Mutating a minibinder against a Stentor UBC core domain

The target is a UBC core domain-containing protein from Stentor coeruleus, possibly a single domain of it.

Target sequence: MQGRLNKELADLSSNPPDNCTVSIVDNDITRWRVDINGPAGTPYEGGHFVLSLTLPAQYPFKPPEAQFVTKIYHPNVLKDSGEICKDMYQTGWGPVKNIRWIIELILSFLINPAPEHSVEADISRQMIENHDAYVATARQWVNQYAR

Starting binder: QLPPAIRRPLRRFLRRVLRRGRFTFAQASRFARRARSSRFRRLLWRFFRLYLRTGDLRRSARIFARRYLQ

Backbone model:
């Protein structure tokens, strides 16, 4: 596990996905931090978000747990815990998938929310039925929690 | 069925991605920035996520084409 994680960290440090940087917490290779700049053209633009990845002892045979530390108003993220819909990234998990895979998947949902993976029915409904209200609230949360 | 204004660029996009043999997040972002419609951008990101799930670019393109182009 540790040799694989050191390689993954080196790769992500030298070539991170757009809008983010990756680091470990307290020199604990099982606790990862992703600092995400809200993508341009989204309600999250101008926000700074912290994503936490906690790796189980059985990584990569069992998936990480992914959670936003920074509060975010998003249909695919539980607003009270920051937990991301587990079905998005844990179903069908296998050892060929890696930390980059999870980060890129989460960035794609941040840019393009997926109502089929909604964990916040009211946010998802608002996004569909009153998109301007969804955008306004998401931006309000950026100003309040992500600046 | 998608209108020709969406179907034609989607078909071109799939051909280009298959010719390159890879589809990265950086490429998806570049295509999305050049996209002229929000509908095409949404389909592009749906394709990216399908590819992440399958790990197989040709299979993903086939599934996507069957669903949206036929």
């Amino acid at each position: 596990m540790q040799g694989r994680l050191n390689k993954e960290l080196a790769d992500l440090s030298s070539n991170p996905p757009d809008n983010c940087t990756v680091s470990i917490v307290d020199n604990d290779i099982t606790r990862w931090r992703v600092d995400i700049n809200g993508p341009a053209g989204t309600p999250y633009e101008g926000g700074h978000f912290v994503l936490s990845l906690t790796l189980p002892a059985q990584y990569p045979f069992k998936p990480p747990e992914a959670q936003f530390v920074t509060k975010i108003y998003h249909p695919n993220v539980l607003k009270d815990s920051g937990e991301i819909c587990k079905d998005m990234y844990q179903t069908g998990w296998g050892p060929v998938k890696n930390i980059r895979w999870i980060i890129e998947l989460i960035l794609s949902f941040l840019i393009n929310p997926a109502p089929e993976h909604s964990v916040e029915a009211d946010i998802s409904r608002q996004m569909i039925e009153n998109h301007d209200a969804y955008v306004a609230t998401a931006r309000q949360w950026v100003n309040q929690y992500a600046r | 069925q998608l209108p020709p204004a969406i179907r034609r660029p989607l078909r071109r996009f799939l051909r280009r991605v298959l010719r390159r043999g890879r589809f990265t997040f950086a490429q998806a972002s570049r295509f999305a920035r050049r996209a002229r419609s929000s509908r095409f951008r949404r389909l592009l990101w749906r394709f990216f996520r399908l590819y992440l799930r399958t790990g197989d670019l040709r299979r993903s393109a086939r599934i996507f084409a069957r669903r949206y182009l036929q």

All binding outcomes here come from evaluating interfaces in predicted structures, so both structures and outcomes are computed, not measured.

The starting binder is our first reference. Its mutation F48P is predicted to weaken binding greatly. F48, in the binder's third helix, lies against target E104 and S108, whereas the proline variant cannot be placed reliably on the target. Proline removes the broad aromatic face and lacks the backbone NH that a helix needs, and either loss could matter.

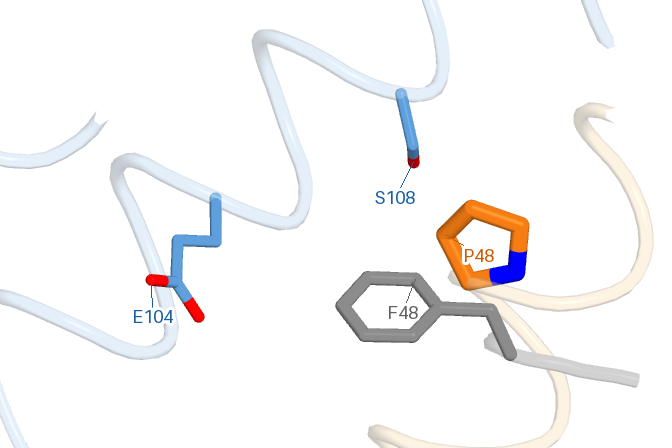
F48P beside target E104 and S108, with the old side chain gray, the new one orange and target residues blue. Throughout, dashed lines are the polar contacts of just the one model drawn; only those that persist from model to model count as bonds in the text.

With W45N and R49Y together, computed binding goes down sharply. Both sit in binder helix 3. W45 covers target S108, I111 and N112, while R49 lies along L105, S108 and F109 and hydrogen bonds to S108 and N112, including their backbone. The variant has no dependable docked position. Asparagine offers far less surface than tryptophan, and tyrosine cannot copy arginine's array of donors, but their effects cannot be separated.

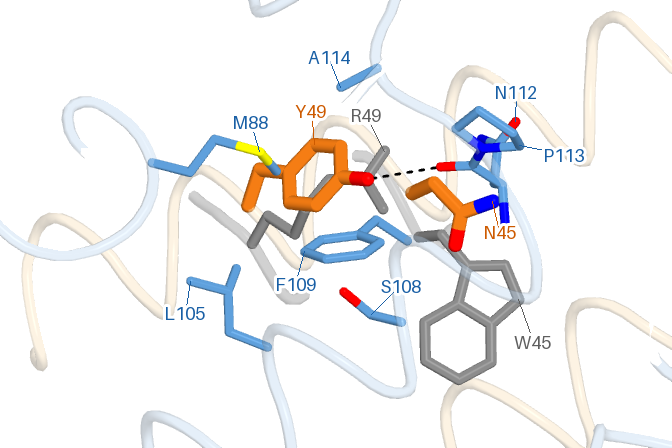
R49Y and W45N among target residues including L105, S108, F109 and N112.

The variant with W45P and L52S is predicted to bind far worse. Binder L52, further along helix 3, rests on target W101 and L105, and its backbone hydrogen bonds to W101. Serine is small and polar, a poor match for those hydrophobic partners, while proline removes the W45 ring and may distort the helix. No convincing complex emerges.

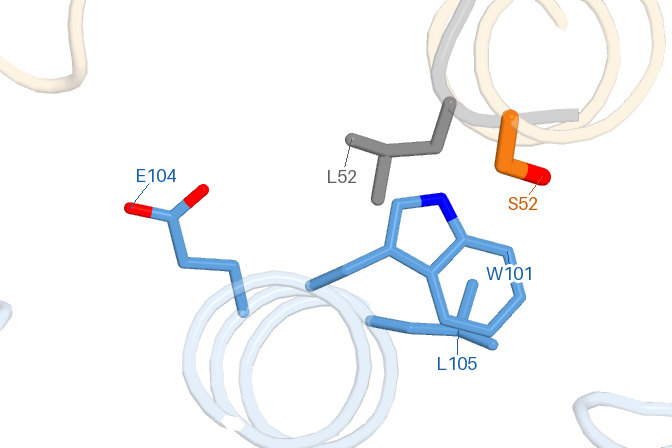
L52S, superimposed on the reference's pose, near target W101, E104 and L105.

Combining R46K with F48L makes the modelled interaction much weaker. Binder R46, in helix 3, forms a salt bridge with target E116, and lysine preserves the charge this requires. Leucine keeps position 48 hydrophobic but gives up the flat ring against target E104 and S108. That seems the likelier culprit, although the variant's placement is too uncertain to show it.

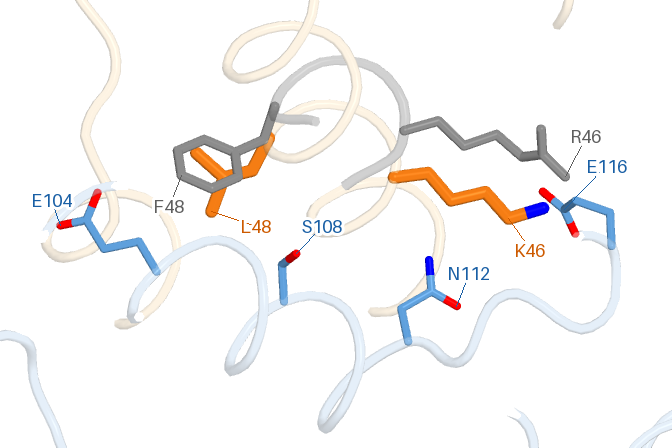
F48L and R46K with target E104, S108, N112 and E116.

F48Y alone is predicted to be severely damaging. Tyrosine retains the ring that meets target E104 and S108 and adds only a hydroxyl, yet the binder no longer settles into a well-defined position. Perhaps the hydroxyl lacks room or a hydrogen-bond partner. Even a conservative mutation can be costly at a close-fitting site.

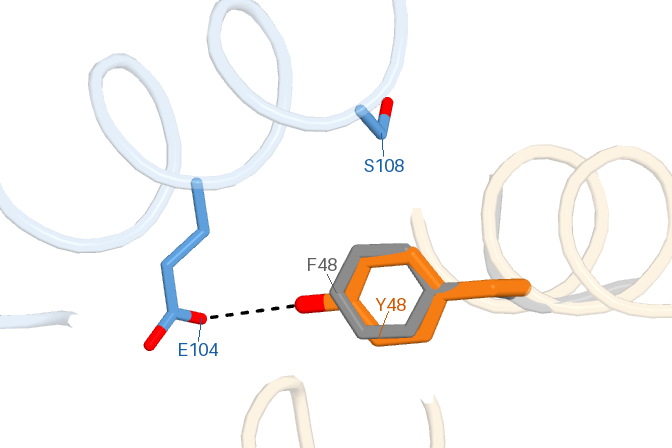
F48Y next to target E104 and S108.

In the binder's second helix, F25K with S29A is predicted to weaken binding drastically. F25 nestles against target E104, L107 and I111, while S29 only grazes D18. Lysine might pair with E104, but it also brings a charge to a largely hydrophobic patch. With no trustworthy arrangement for the variant, blaming the lost ring remains an inference.

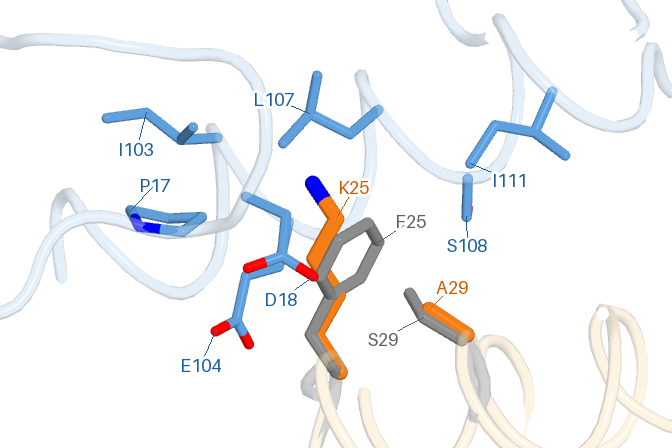
F25K and S29A, overlaid on the reference's pose, near target D18, E104, L107 and I111.

With A26S and R46K, computed binding goes up, and this variant becomes the reference. Binder A26, in helix 2, has no persistent contact, whereas serine's hydroxyl hydrogen bonds to D18 in a target loop. K46 maintains the salt bridge to target E116. The added bond is a plausible source of the gain, though neither mutation is tested alone. Lysine's fit here also strengthens the suspicion against F48L earlier.

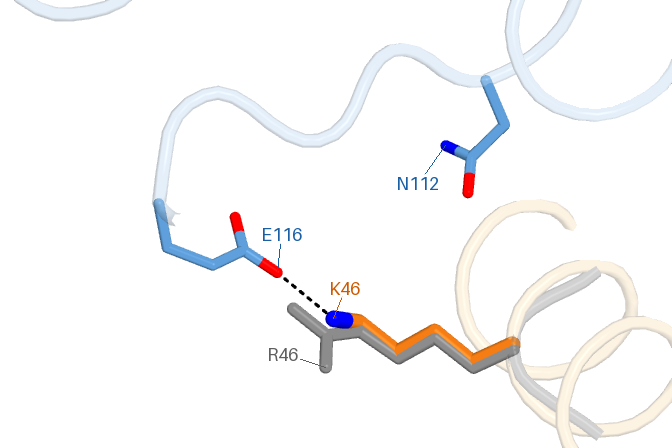
R46K with target N112 and E116.

The pair F25H and F48Q leaves the modelled interaction far weaker. In the current reference, binder F25 meets target D18, E104 and L107, and F48 still meets E104 and S108. Both replacements are more polar and probably cover this surface less well. The resulting complex is too uncertain to assign new contacts.

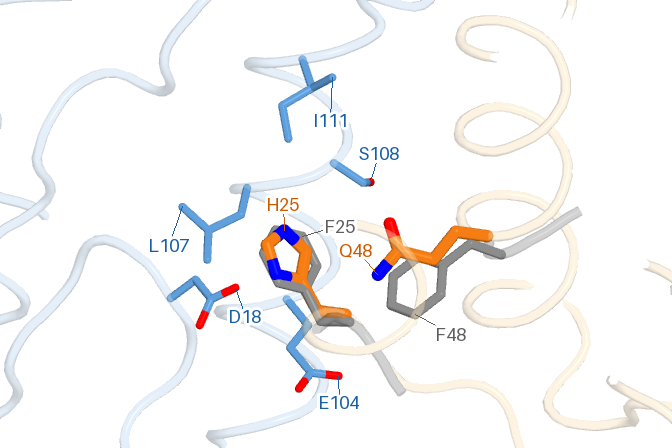
F25H and F48Q with target D18, E104, L107, S108 and I111.

R42N is predicted to strengthen binding and is carried into the reference. In binder helix 3, the long arginine merely brushes target N112, while the shorter asparagine hydrogen bonds to it. Amides can both donate and accept, so two asparagines make natural partners. This mutation comes alone and can take the credit, most likely through that bond.

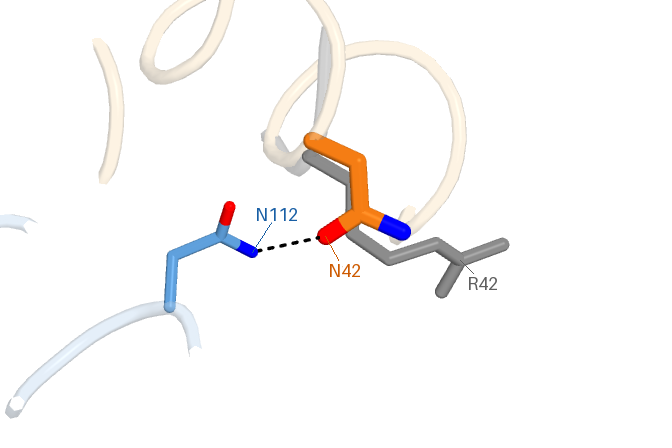
R42N beside target N112.

When N42L accompanies F48Y, the binder is predicted to bind much worse. Leucine's side chain cannot form the hydrogen bond to target N112, tyrosine again alters the ring facing E104 and S108, and the docking becomes unreliable. F48Y was already very costly alone, so we learn little about N42L.

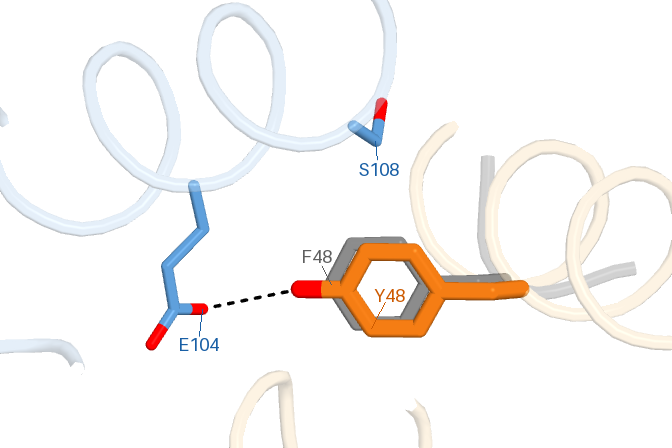
F48Y alongside target E104 and S108.

Q1S is predicted to be tolerated, with essentially no change, and the reference stays as it is. The position lies in the loop at the binder's N terminus, where neither glutamine nor serine keeps hold of the target.

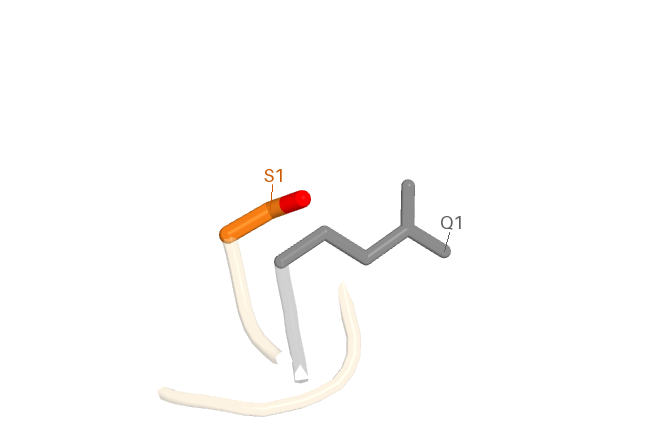
Q1S, with no target residue near enough to be drawn.

The modelled interaction gets stronger with S29V and R33Q, and both helix 2 mutations join the reference. Binder S29 skims target D18, while valine lightly touches I111 as well, perhaps extending the hydrophobic patch around binder F25. Position 33 has no lasting contact before or after. Such small contact changes do not clearly explain the gain or tell us which mutation supplies it.

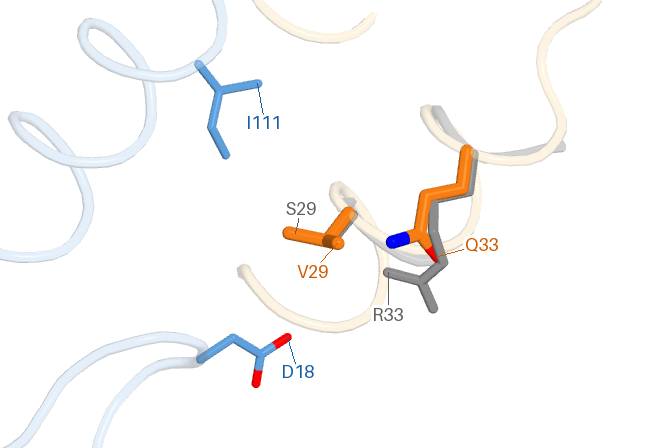
S29V and R33Q with target D18 and I111.

Computed binding goes down steeply for S26Y with L52G. Tyrosine is much bulkier than the binder serine that hydrogen bonds to target D18. Glycine removes the side chain lying on target W101 and L105, and tends to loosen a helix. Either could explain why no credible docked arrangement is found.

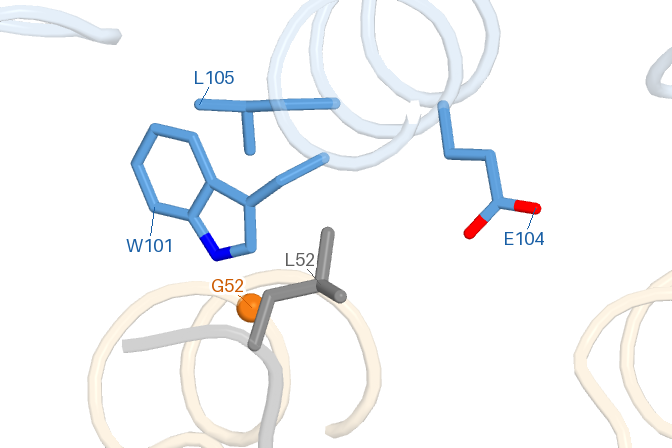
L52G, placed on the reference's pose, near target W101, E104 and L105.

N42L with R53E is predicted to be highly damaging. Binder L42 only brushes target N112, so the hydrogen bond is gone. In helix 3, binder R53 loosely touches target G92, K97 and W101, and glutamate retains only the faint contacts with K97 and W101. Binder R49, though unchanged, also stops packing against target S108. The lost bond and this knock-on change may both contribute.

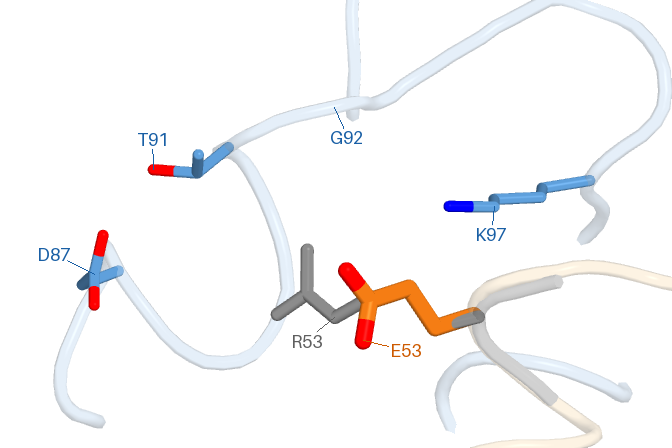
R53E with target D87, T91, G92 and K97.

The variant carrying R49Y and R53G is predicted to bind far more weakly, and its position on the target is unresolved. Tyrosine again replaces the binder arginine that hydrogen bonds to target S108 and N112. Glycine gives up only light contacts with G92, K97 and W101, but may destabilize the helix. R49Y is the stronger suspect, without being isolated.

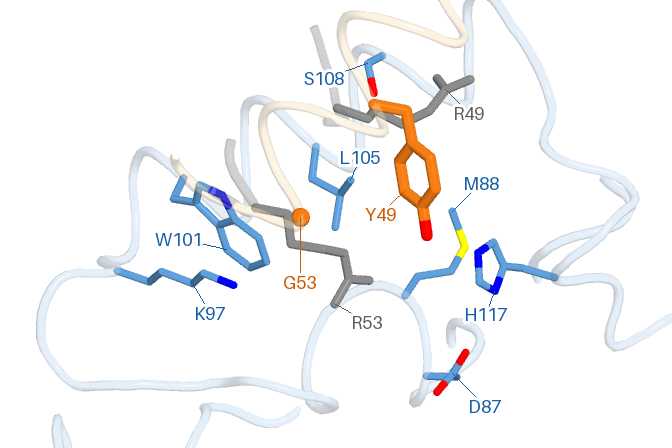
R49Y and R53G among target residues including K97, W101, L105 and S108.

N42D together with L52R is predicted to weaken binding substantially. Aspartate resembles binder N42 in shape, but its side chain cannot donate a hydrogen bond to target N112. Arginine puts a long, charged group where leucine meets the hydrophobic target residues W101 and L105. No reliable complex is available to distinguish these explanations.

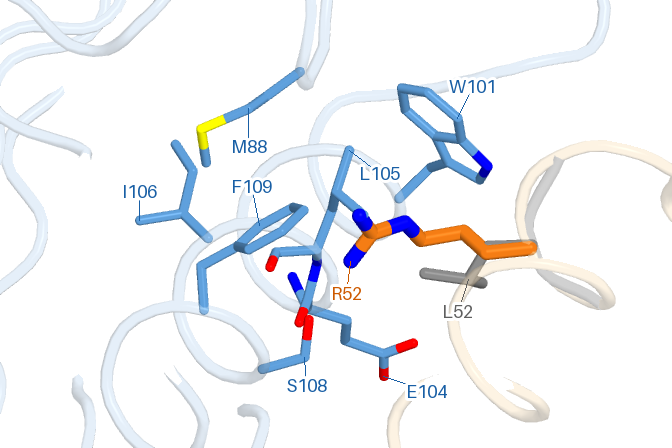
L52R, superimposed on the reference's pose, with target residues including W101, E104, L105 and F109.

With K46A and R49K, the modelled interaction gets much weaker. Binder A46 loses the salt bridge to target E116. K49 still lies against target S108 and F109 and hydrogen bonds to N112, but it loses the contact with L105 and the hydrogen bonds to S108. Lysine thus preserves arginine's charge while doing only part of its work, and losses at both positions probably matter.

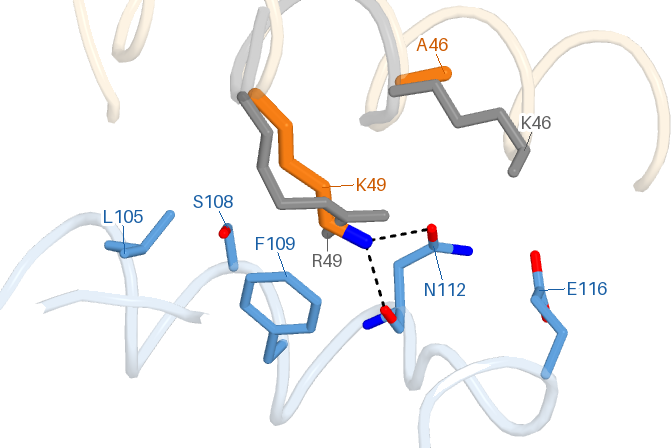
R49K and K46A with target L105, S108, F109, N112 and E116.

F40L with R53I is predicted to be advantageous, and the pair enters the reference. Binder position 40, in helix 3, stays out of steady contact with the target. At position 53, arginine's glancing contacts give way to isoleucine fitting against target G92, along with a backbone hydrogen bond to K97. Glycine leaves room for a compact hydrophobic neighbor, which may explain the gain, though an indirect effect of F40L is possible.

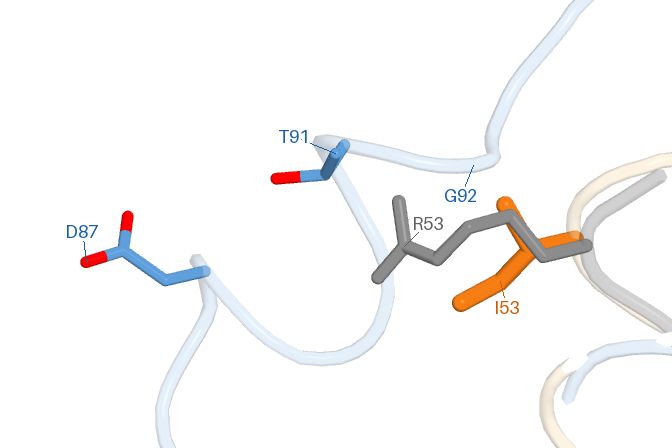
R53I near target D87, T91 and G92.

This last reference is the best design overall. It carries A26S, S29V, R33Q, F40L, R42N, R46K and R53I, has a confidently modelled interface, and is predicted to bind far better than the starting binder.

Final binder: QLPPAIRRPLRRFLRRVLRRGRFTFSQAVRFAQRARSSRLRNLLWKFFRLYLITGDLRRSARIFARRYLQ

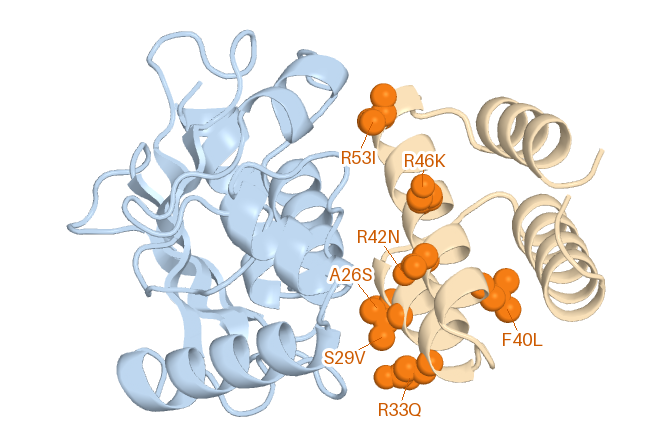
The whole final complex, with the target pale blue, the binder pale orange and side chains that differ from the start as orange spheres.

For this target, the predictions favor large hydrophobic binder side chains along the helical surface from target W101 to I111. Binder F25 covers E104, L107 and I111, W45 covers S108, I111 and N112, F48 meets E104 and S108, and L52 meets W101 and L105. Among them, binder R49 supplies both packing and hydrogen bonds around target S108 and N112. The evidence is most direct for F48, since the others are changed only in pairs.

Around this core, the predictions favor a small hydrogen-bond donor at binder position 26 for target D18, asparagine at 42 for N112, a positive charge at 46 for E116, and a compact hydrophobic residue at 53 for G92. They argue against proline or glycine in the contacting part of helix 3, small or polar replacements for the core hydrophobic residues, and the assumption that similar side chains, such as phenylalanine and tyrosine at 48, are interchangeable.